# Tuning a minibinder against RsfS

The target is ribosomal silencing factor RsfS.

Target sequence: MQERIERIIKILDAKKAEAIEAIDMSGREYIAKCVIIATTMGERHAYSLTDDLKEGLKDEGEQFLGIESSGDWVVIDLGDILIHLMSAQYRAKYNIEEFLSKLKEVKA

Starting binder sequence: SNMTLKERAKAFAKEQGLNEEQYPAVMIAWAIVSLAVLLARESGDYRPLRKHLGLLAEDLEPYLSEEQIEELLKVFMQ

A model of the two together, with the target as the first chain:
């Protein structure tokens, strides 16, 4: 799990995604064991990142069970890992940083 | 359960009589609502969840109504 998360983060970072967060969901009642959230510059960047993930993970045994998008917001389902690619505007609008902060408080 | 997010979103879309154009909106709404519900359950504070439902209704209106987003919420609040 940890090596897979680090590999995904490395790909996203190399392609200029920002504010990359990995949230451990193990021990929670949730459909995935990890959620990765990354900020993009927009729709084209999100699609380019998606292609880079598919290319960089194809030989690592990852299965892309679902890829769905609405504008500059993309959700990628790897089964036990969910990846959200979203613009800074959407990340701010939905107050994702506050969500992440509260999740850490409750866990602690 | 062993169902993927995509499988759950498709099952919901089929139950609501939604078409293929609406699948991306369902998937996005499902992903955000599931996180917001998790936070609400763990914190005991449901105000952020209500705010996110309103924002989703605005952003996804061409593809999902507020009513359909509230039906999605019921799946997680059981």
């Amino acid at each position: 799990m940890q090596e897979r998360i680090e590999r995904i983060i490395k790909i996203l970072d190399a392609k200029k995604a920002e504010a990359i967060e990995a949230i451990d969901m193990s021990g929670r009642e949730y459909i995935a064991k990890c959620v990765i959230i990354a900020t993009t510059m927009g729709e084209r960047h999100a699609y380019s990142l998606t292609d880079d993930l598919k290319e960089g993970l194809k030989d690592e045994g990852e299965q892309f069970l679902g890829i769905e998008s609405s504008g500059d917001w993309v959700v990628i389902d790897l089964g036990d890992i969910l990846i959200h690619l979203m613009s800074a505007q959407y990340r701010a609008k939905y107050n994702i940083e506050e969500f992440l902060s509260k999740l850490k408080e409750v866990k602690a | 359960s062993n169902m993927t997010l995509k499988e759950r979103a498709k099952a919901f879309a089929k139950e609501q009589g939604l078409n293929e154009e609406q699948y991306p909106a369902v998937m996005i709404a499902w992903a955000i609502v599931s996180l917001a519900v998790l936070l609400a359950r763990e914190s005991g504070d449901y105000r952020p969840l209500r705010k996110h439902l309103g924002l989703l209704a605005e952003d996804l209106e061409p593809y999902l109504s507020e009513e359909q987003i509230e039906e999605l919420l019921k799946v997680f609040m059981q």

All structures and effects described here are computed predictions, not measurements, and real binding may differ.

## 1. D59Q

Does D59Q strengthen the binder's hold on the target? No, predicted binding gets weaker. Asp59, on the binder's third helix, forms a salt bridge with target Lys93 and a hydrogen bond with target Tyr94. Glutamine can still make hydrogen bonds, but it is longer and has no negative charge to pair with lysine. That may explain the loss, though the variant cannot be placed reliably on the target. The starting design remains the running best.

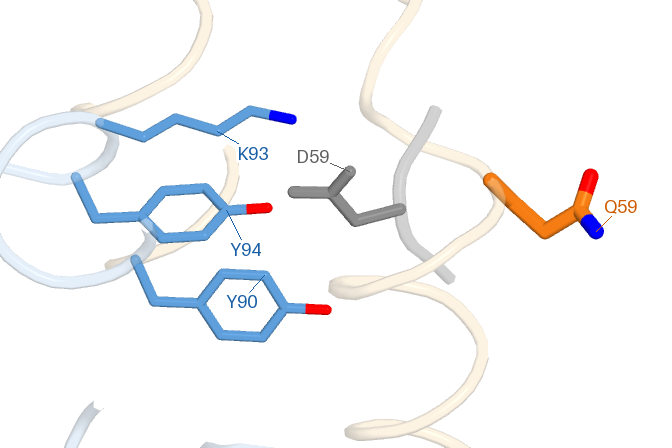
D59Q with target Tyr90, Lys93 and Tyr94, showing the old side chain in gray, the new one in orange and target residues in blue. Only one of the repeated predictions is pictured each time, with dashes for its possible hydrogen bonds; a bond that most other predictions lack is treated as absent in the text.

## 2. A31S and D45E

Is the binder weaker or stronger with A31S and D45E? Weaker, by prediction. Binder Ala31, in the second helix, rests on target Val75, while binder Asp45 pairs with target Lys102 from a loop. Serine would bring a hydroxyl to a greasy contact, and glutamate would push the loop's charge farther out. With no dependable bound structure, either mutation could be responsible.

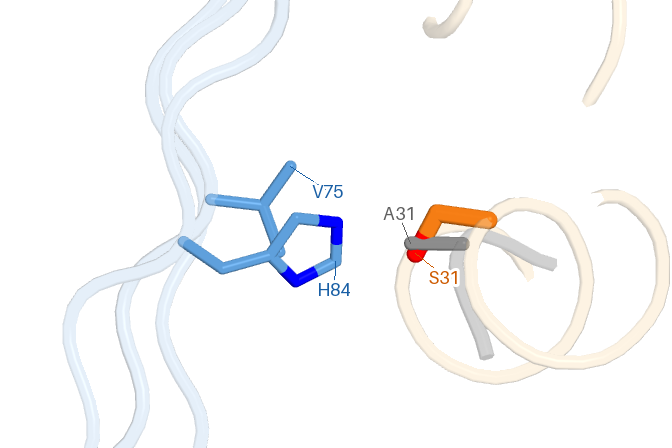
A31S beside target Val75 and His84.

## 3. I28V

Is the I28V design at least as good as the running best? No, its predicted binding falls short. Ile28, in the binder's second helix, lies against target Trp73 and Val75. Valine is similarly branched but one carbon smaller, so it may fill this hydrophobic patch less fully. Its own contacts are too uncertain to confirm that.

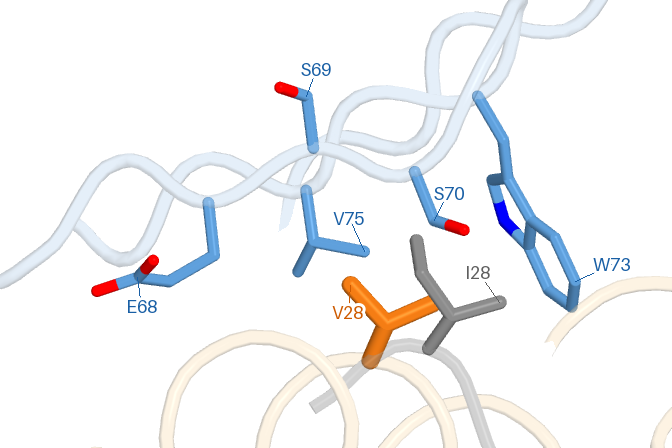
I28V among target Glu68, Ser69, Ser70, Trp73 and Val75.

## 4. S43A

Does S43A push affinity up or down? Down, according to the prediction. The mutation removes a hydroxyl from the binder's second helix. Ser43 has no consistent partner on the target in the starting design, and the alanine variant settles into no clear binding position, so the contacts do not explain this result.

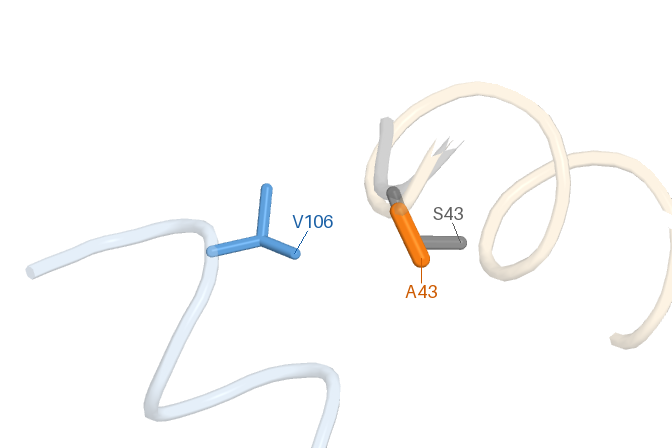
S43A near target Val106, with the variant laid onto the earlier design's pose.

## 5. D59N

What does D59N do to affinity for the target? It is predicted to reduce it. Asparagine nearly matches the shape of binder Asp59 but lacks the charge that pairs with target Lys93. The new complex is uncertain, yet two neutral amides of different lengths have now lost ground here, which suggests that the charge matters.

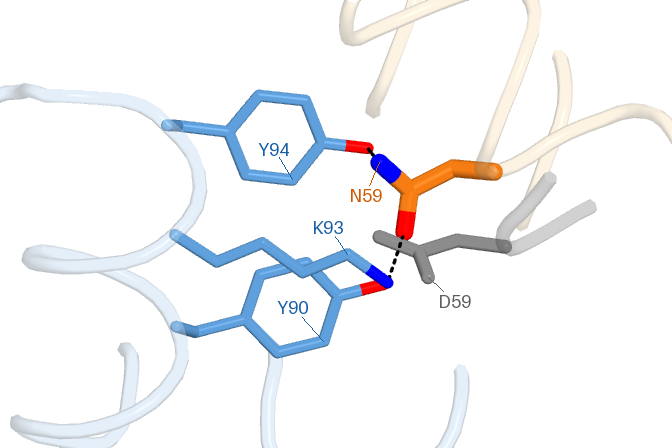
D59N with target Tyr90, Lys93 and Tyr94.

## 6. L39Y and H52A

Do L39Y and H52A make the binder less effective? No, it is predicted to bind more effectively. In the second helix, binder Leu39 touches target Phe99, Lys102 and Leu103. Tyrosine keeps the first two and trades Leu103 for target Glu98, where it adds a hydrogen bond. Its ring and hydroxyl plausibly suit this mix of greasy and charged neighbors.

In the third helix, binder His52 contacts target Tyr94 and Phe99 and hydrogen bonds to the Tyr94 backbone, whereas alanine only grazes Tyr94. The salt bridge from binder Asp45 to target Lys102 also disappears. The gain cannot be assigned to either mutation alone, and both enter the running best.

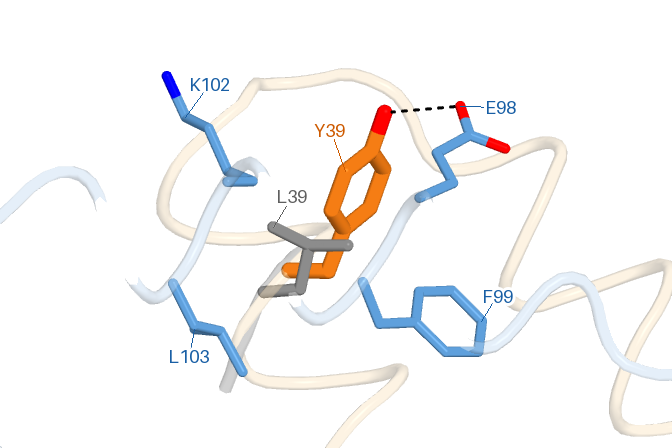
L39Y with target Glu98, Phe99, Lys102 and Leu103.

## 7. I28R and I32V

Do I28R and I32V tighten the binder's grip? No, modelled binding gets weaker. Both second-helix positions stay in touch with target Trp73, but the binder's new Arg28 exchanges target Val75 for Ser70, and its shorter Val32 no longer reaches target Phe99. Each mutation gives up a hydrophobic contact, a likely cost, though their shares cannot be separated.

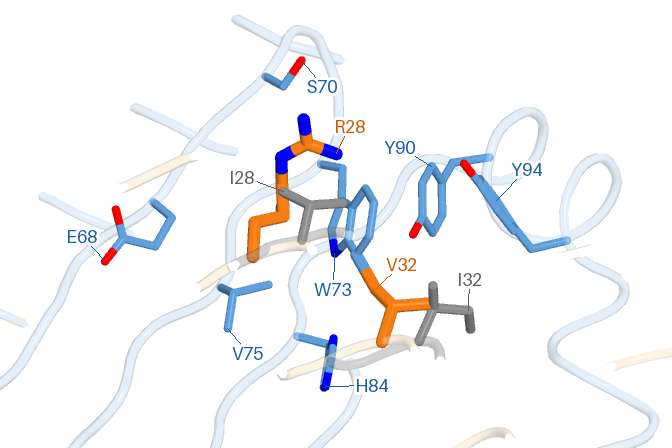
I28R and I32V with target Glu68, Ser70, Trp73, Val75, His84, Tyr90 and Tyr94.

## 8. S34V

Weaker or stronger with S34V? The prediction is weaker. Ser34, in the binder's second helix, sits against target Tyr30 and hydrogen bonds to it. Valine has no hydroxyl and adds branched bulk, so a lost bond or crowding could be to blame. No trustworthy arrangement emerges to distinguish the two.

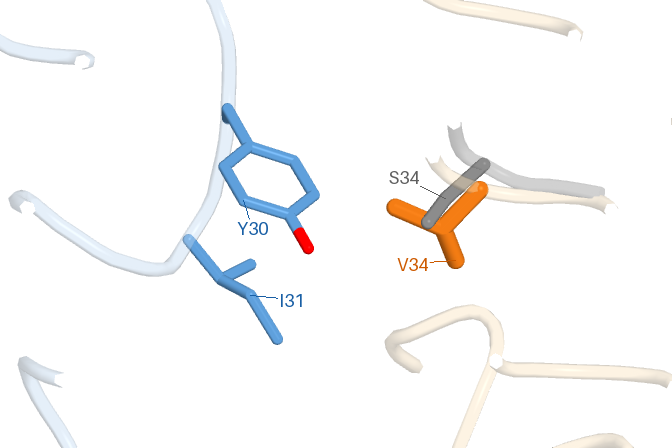
S34V beside target Tyr30 and Ile31.

## 9. S43R and L55R

Does a design with S43R and L55R measure up to the running best? No, its predicted binding falls far short. Binder Ser43 only brushes target Lys102, while binder Leu55, in the third helix, leans on target Lys93 and Tyr94. Both arginines would put positive charge near a target lysine. Repulsion is a reasonable guess, but their actual placement is unresolved.

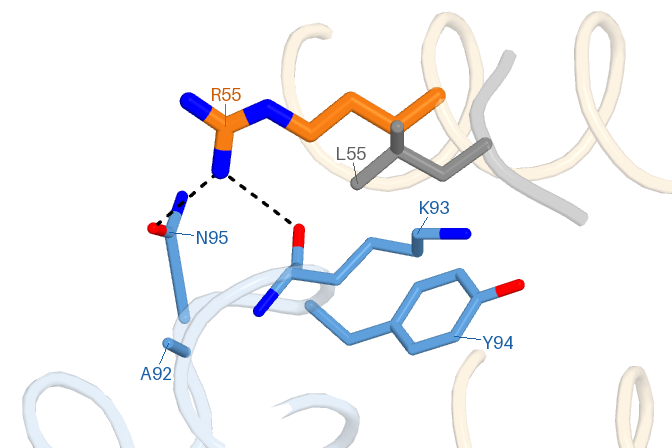
L55R with target Ala92, Lys93, Tyr94 and Asn95.

## 10. K6I and Y39L

Which way do K6I and Y39L move affinity? Down, as computed. Lys6, in the binder's first helix, touches target Gly66, and isoleucine replaces its flexible, charged side chain with a branched, greasy one. Returning binder Tyr39 to leucine removes the side chain that hydrogen bonds to target Glu98. Either change could hurt, and the variant has no reliable binding geometry to inspect.

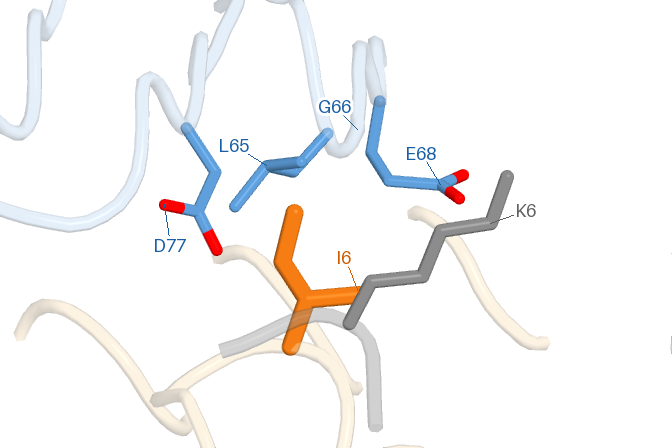
K6I with target Leu65, Gly66, Glu68 and Asp77.

## 11. L55P

What does L55P do to affinity? It leaves predicted affinity about where it was. Like binder Leu55, proline nestles against target Lys93 and Tyr94 and keeps a backbone hydrogen bond to Tyr94. Elsewhere, binder Tyr23 and Trp30 pick up target Glu68 and Ile31 respectively, while binder Met27 loses target Val75. Proline often disrupts helices, but the preserved local contacts may explain why it is tolerated here. The running best keeps Leu55.

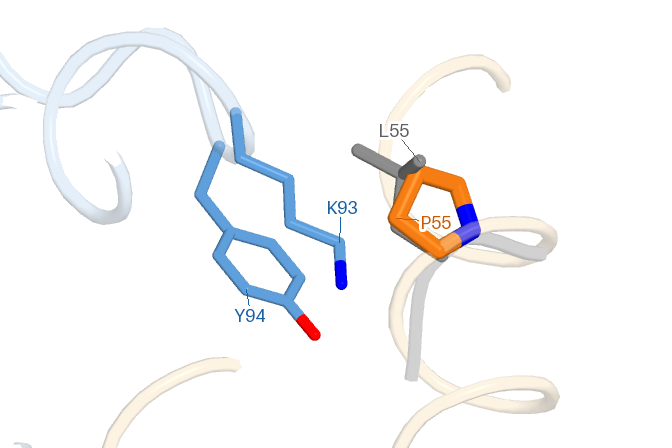
L55P against target Lys93 and Tyr94.

## 12. L56N

Does L56N render the binder less effective? Yes, it is expected to bind less well. Leu56, in the binder's third helix, presses against target Tyr94 and also makes a backbone hydrogen bond to it. Asparagine could in principle keep that bond, but its polar side chain is probably a poorer partner for the aromatic ring. The new contacts cannot be read with confidence.

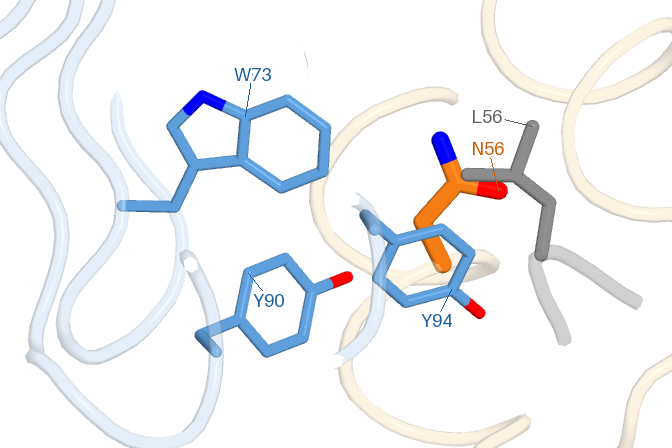
L56N with target Trp73, Tyr90 and Tyr94.

## 13. S43N and L55D

Do S43N and L55D strengthen the hold on the target? No, predicted binding weakens. Binder Asn43 makes fuller contact with target Lys102 than serine does, and binder Asp55 keeps leucine's contacts with target Lys93 and Tyr94, including the backbone hydrogen bond. These contacts do not account for the drop. Aspartate's low helix propensity might contribute, and it gains no salt bridge despite the neighboring lysine.

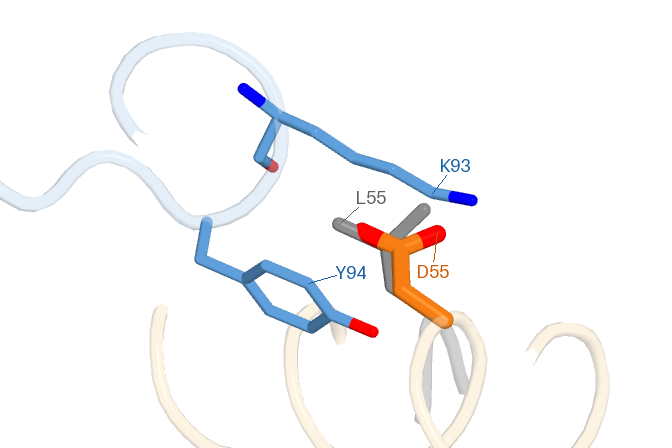
L55D beside target Lys93 and Tyr94.

## 14. P24S

Is binding weaker or stronger with P24S? Much stronger, in the prediction. Pro24, in the binder's second helix, touches target Glu68. Serine keeps that contact and adds a hydrogen bond, which proline cannot donate to a carboxylate.

The effects spread further. Binder Lys6 gains a salt bridge with target Asp77 and a contact with target Ile31, and binder Tyr23 meets Glu68. Meanwhile, binder Leu5 and Met27 lose target Leu82 and Val75 respectively. The benefit probably reflects both the new bond and this wider settling. P24S joins the running best.

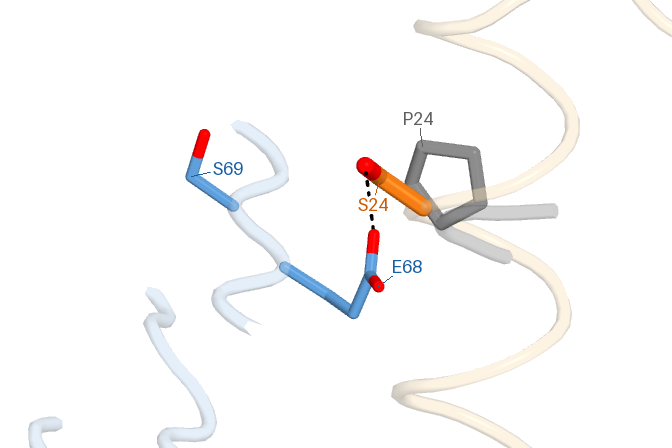
P24S with target Glu68 and Ser69.

## 15. S43P and Y63N

Does the design with S43P and Y63N clear the bar set by the running best? No, predicted binding falls far below it. Binder Tyr63 reaches from a loop to hydrogen bond with target Ser70, a distance the shorter asparagine may not span. Binder Ser43 makes only glancing contact with target Lys102, but proline there could distort the second helix. Without a credible bound structure, both explanations remain tentative.

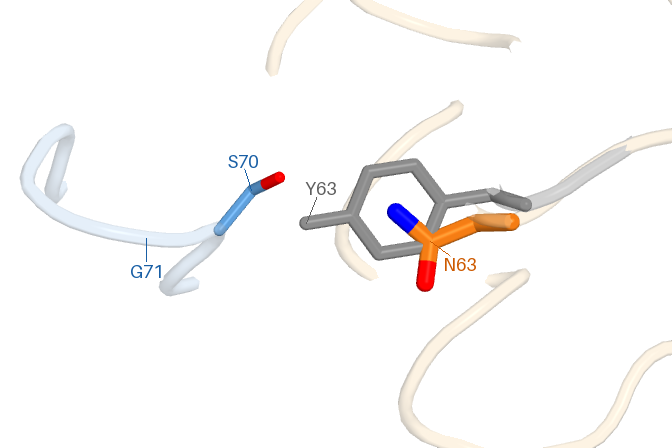
Y63N near target Ser70 and Gly71, with the variant laid onto the earlier design's pose.

## 16. A52F

Does A52F send affinity up or down? Up, by prediction. Binder Ala52 scarcely reaches target Tyr94, whereas phenylalanine lies against both Tyr94 and Phe99. It restores a ring where histidine once sat, and likely fills space beside these two aromatic residues.

Binder Ile32 also gains target His84. Binder Tyr39 gains target Leu103 and Val106 but loses its hydrogen bond to Glu98, so that bond appears dispensable. Binder Leu38 loses target Met25 and Leu103. Phe52 is carried forward in the running best.

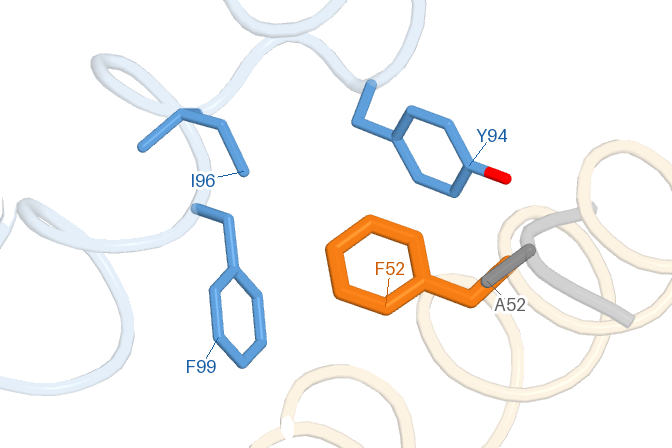
A52F with target Tyr94, Ile96 and Phe99.

## 17. D59Q

What does D59Q do to affinity in the present running best? It sharply reduces predicted affinity. Binder Gln59 still touches target Tyr94, but aspartate's hydrogen bond to that residue and its salt bridge with target Lys93 are gone. So is the backbone hydrogen bond from binder Leu56 to Tyr94. Together with the earlier replacements, this suggests that Asp59 anchors a small polar network.

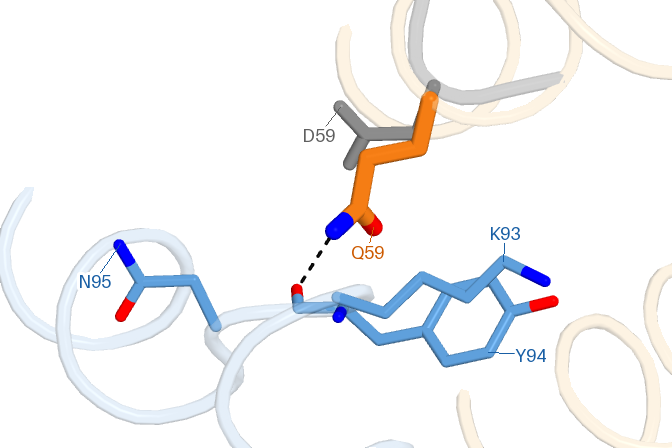
D59Q with target Lys93, Tyr94 and Asn95, with the old binder laid onto the new pose.

## 18. A31L

Does A31L make the binder less effective? Yes, it is predicted to bind far less well. Binder Ala31 touches target Val75, and leucine reaches target Leu82 as well. Other contacts give way, however: binder Lys6, Tyr23 and Trp30 lose target Ile31, Glu68 and Leu82 respectively. The extra bulk may wedge apart surfaces that alanine allows to sit close together.

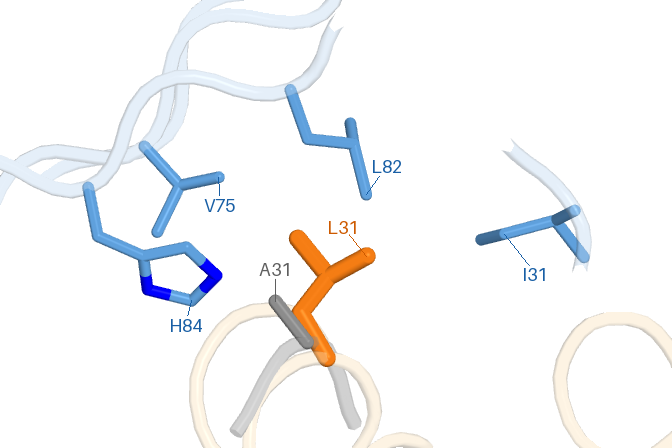
A31L among target Ile31, Val75, Leu82 and His84.

## 19. A31F

Does A31F give the binder a firmer hold? No, computed binding gets weaker. Phenylalanine also extends from target Val75 to Leu82, and binder Asp59 gains target Tyr90. But binder Lys6 loses target Ile31, and binder Tyr23 and Ser24 lose their close packing against target Glu68. Phenylalanine costs less than the smaller leucine, so size is not the whole story, although both seem to disturb the surrounding fit. Ala31 stays.

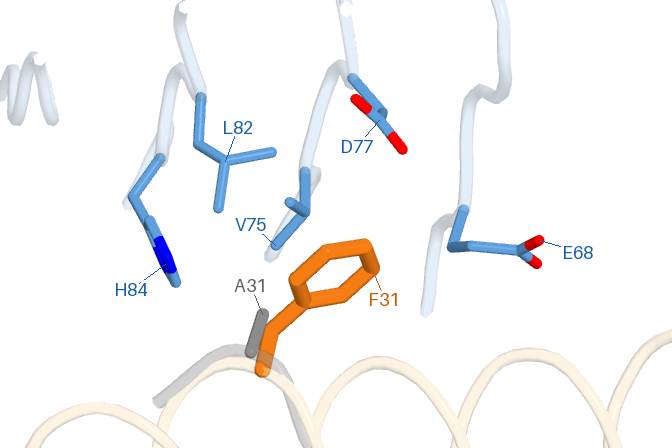
A31F among target Glu68, Val75, Asp77, Leu82 and His84.

## The resulting binder

The overall best is design 16, which differs from the start by P24S, L39Y and H52F. It is predicted to bind far better than the starting design, and its interface is modelled with confidence.

Final binder sequence: SNMTLKERAKAFAKEQGLNEEQYSAVMIAWAIVSLAVLYARESGDYRPLRKFLGLLAEDLEPYLSEEQIEELLKVFMQ

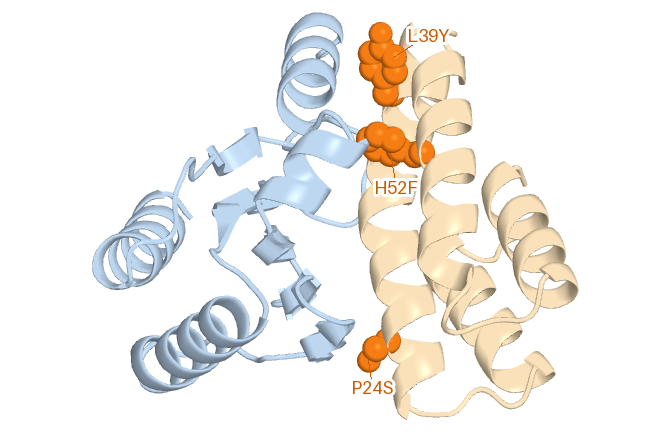
The whole final complex, with the target in pale blue, the binder in pale orange and side chains that differ from the start as orange spheres.

## What RsfS wants from a binder

The predictions favor a hydrophobic core carried by the binder's second and third helices. Isoleucines at binder positions 28 and 32 cover target Trp73, and a small alanine at 31 fits against target Val75. Phenylalanine at 52 suits target Tyr94 and Phe99 better than alanine does. Tyrosine at 39 spans target Phe99, Lys102, Leu103 and Val106, though its benefit is never isolated.

Around that core, the predictions favor well-matched polar partners. Serines at binder positions 24 and 34 hydrogen bond to target Glu68 and Tyr30 respectively, and aspartate at 59 engages target Lys93 and Tyr94. The best design also pairs binder Lys6 with target Asp77, binder Glu42 with target Arg28, and binder Tyr63 with target Ser70.

On the binder, the predictions argue against neutral amides at 59, bulk at 31, valine at 28 or 34, and a polar replacement for Leu56. Position 55 tolerates proline, while charged residues there fare poorly, though only tested alongside mutations at 43. Every design that replaces Ser43 loses ground, so serine is the safer choice even without a clear structural reason. Above all, an added contact seems worthwhile only when the rest of the interface still fits around it.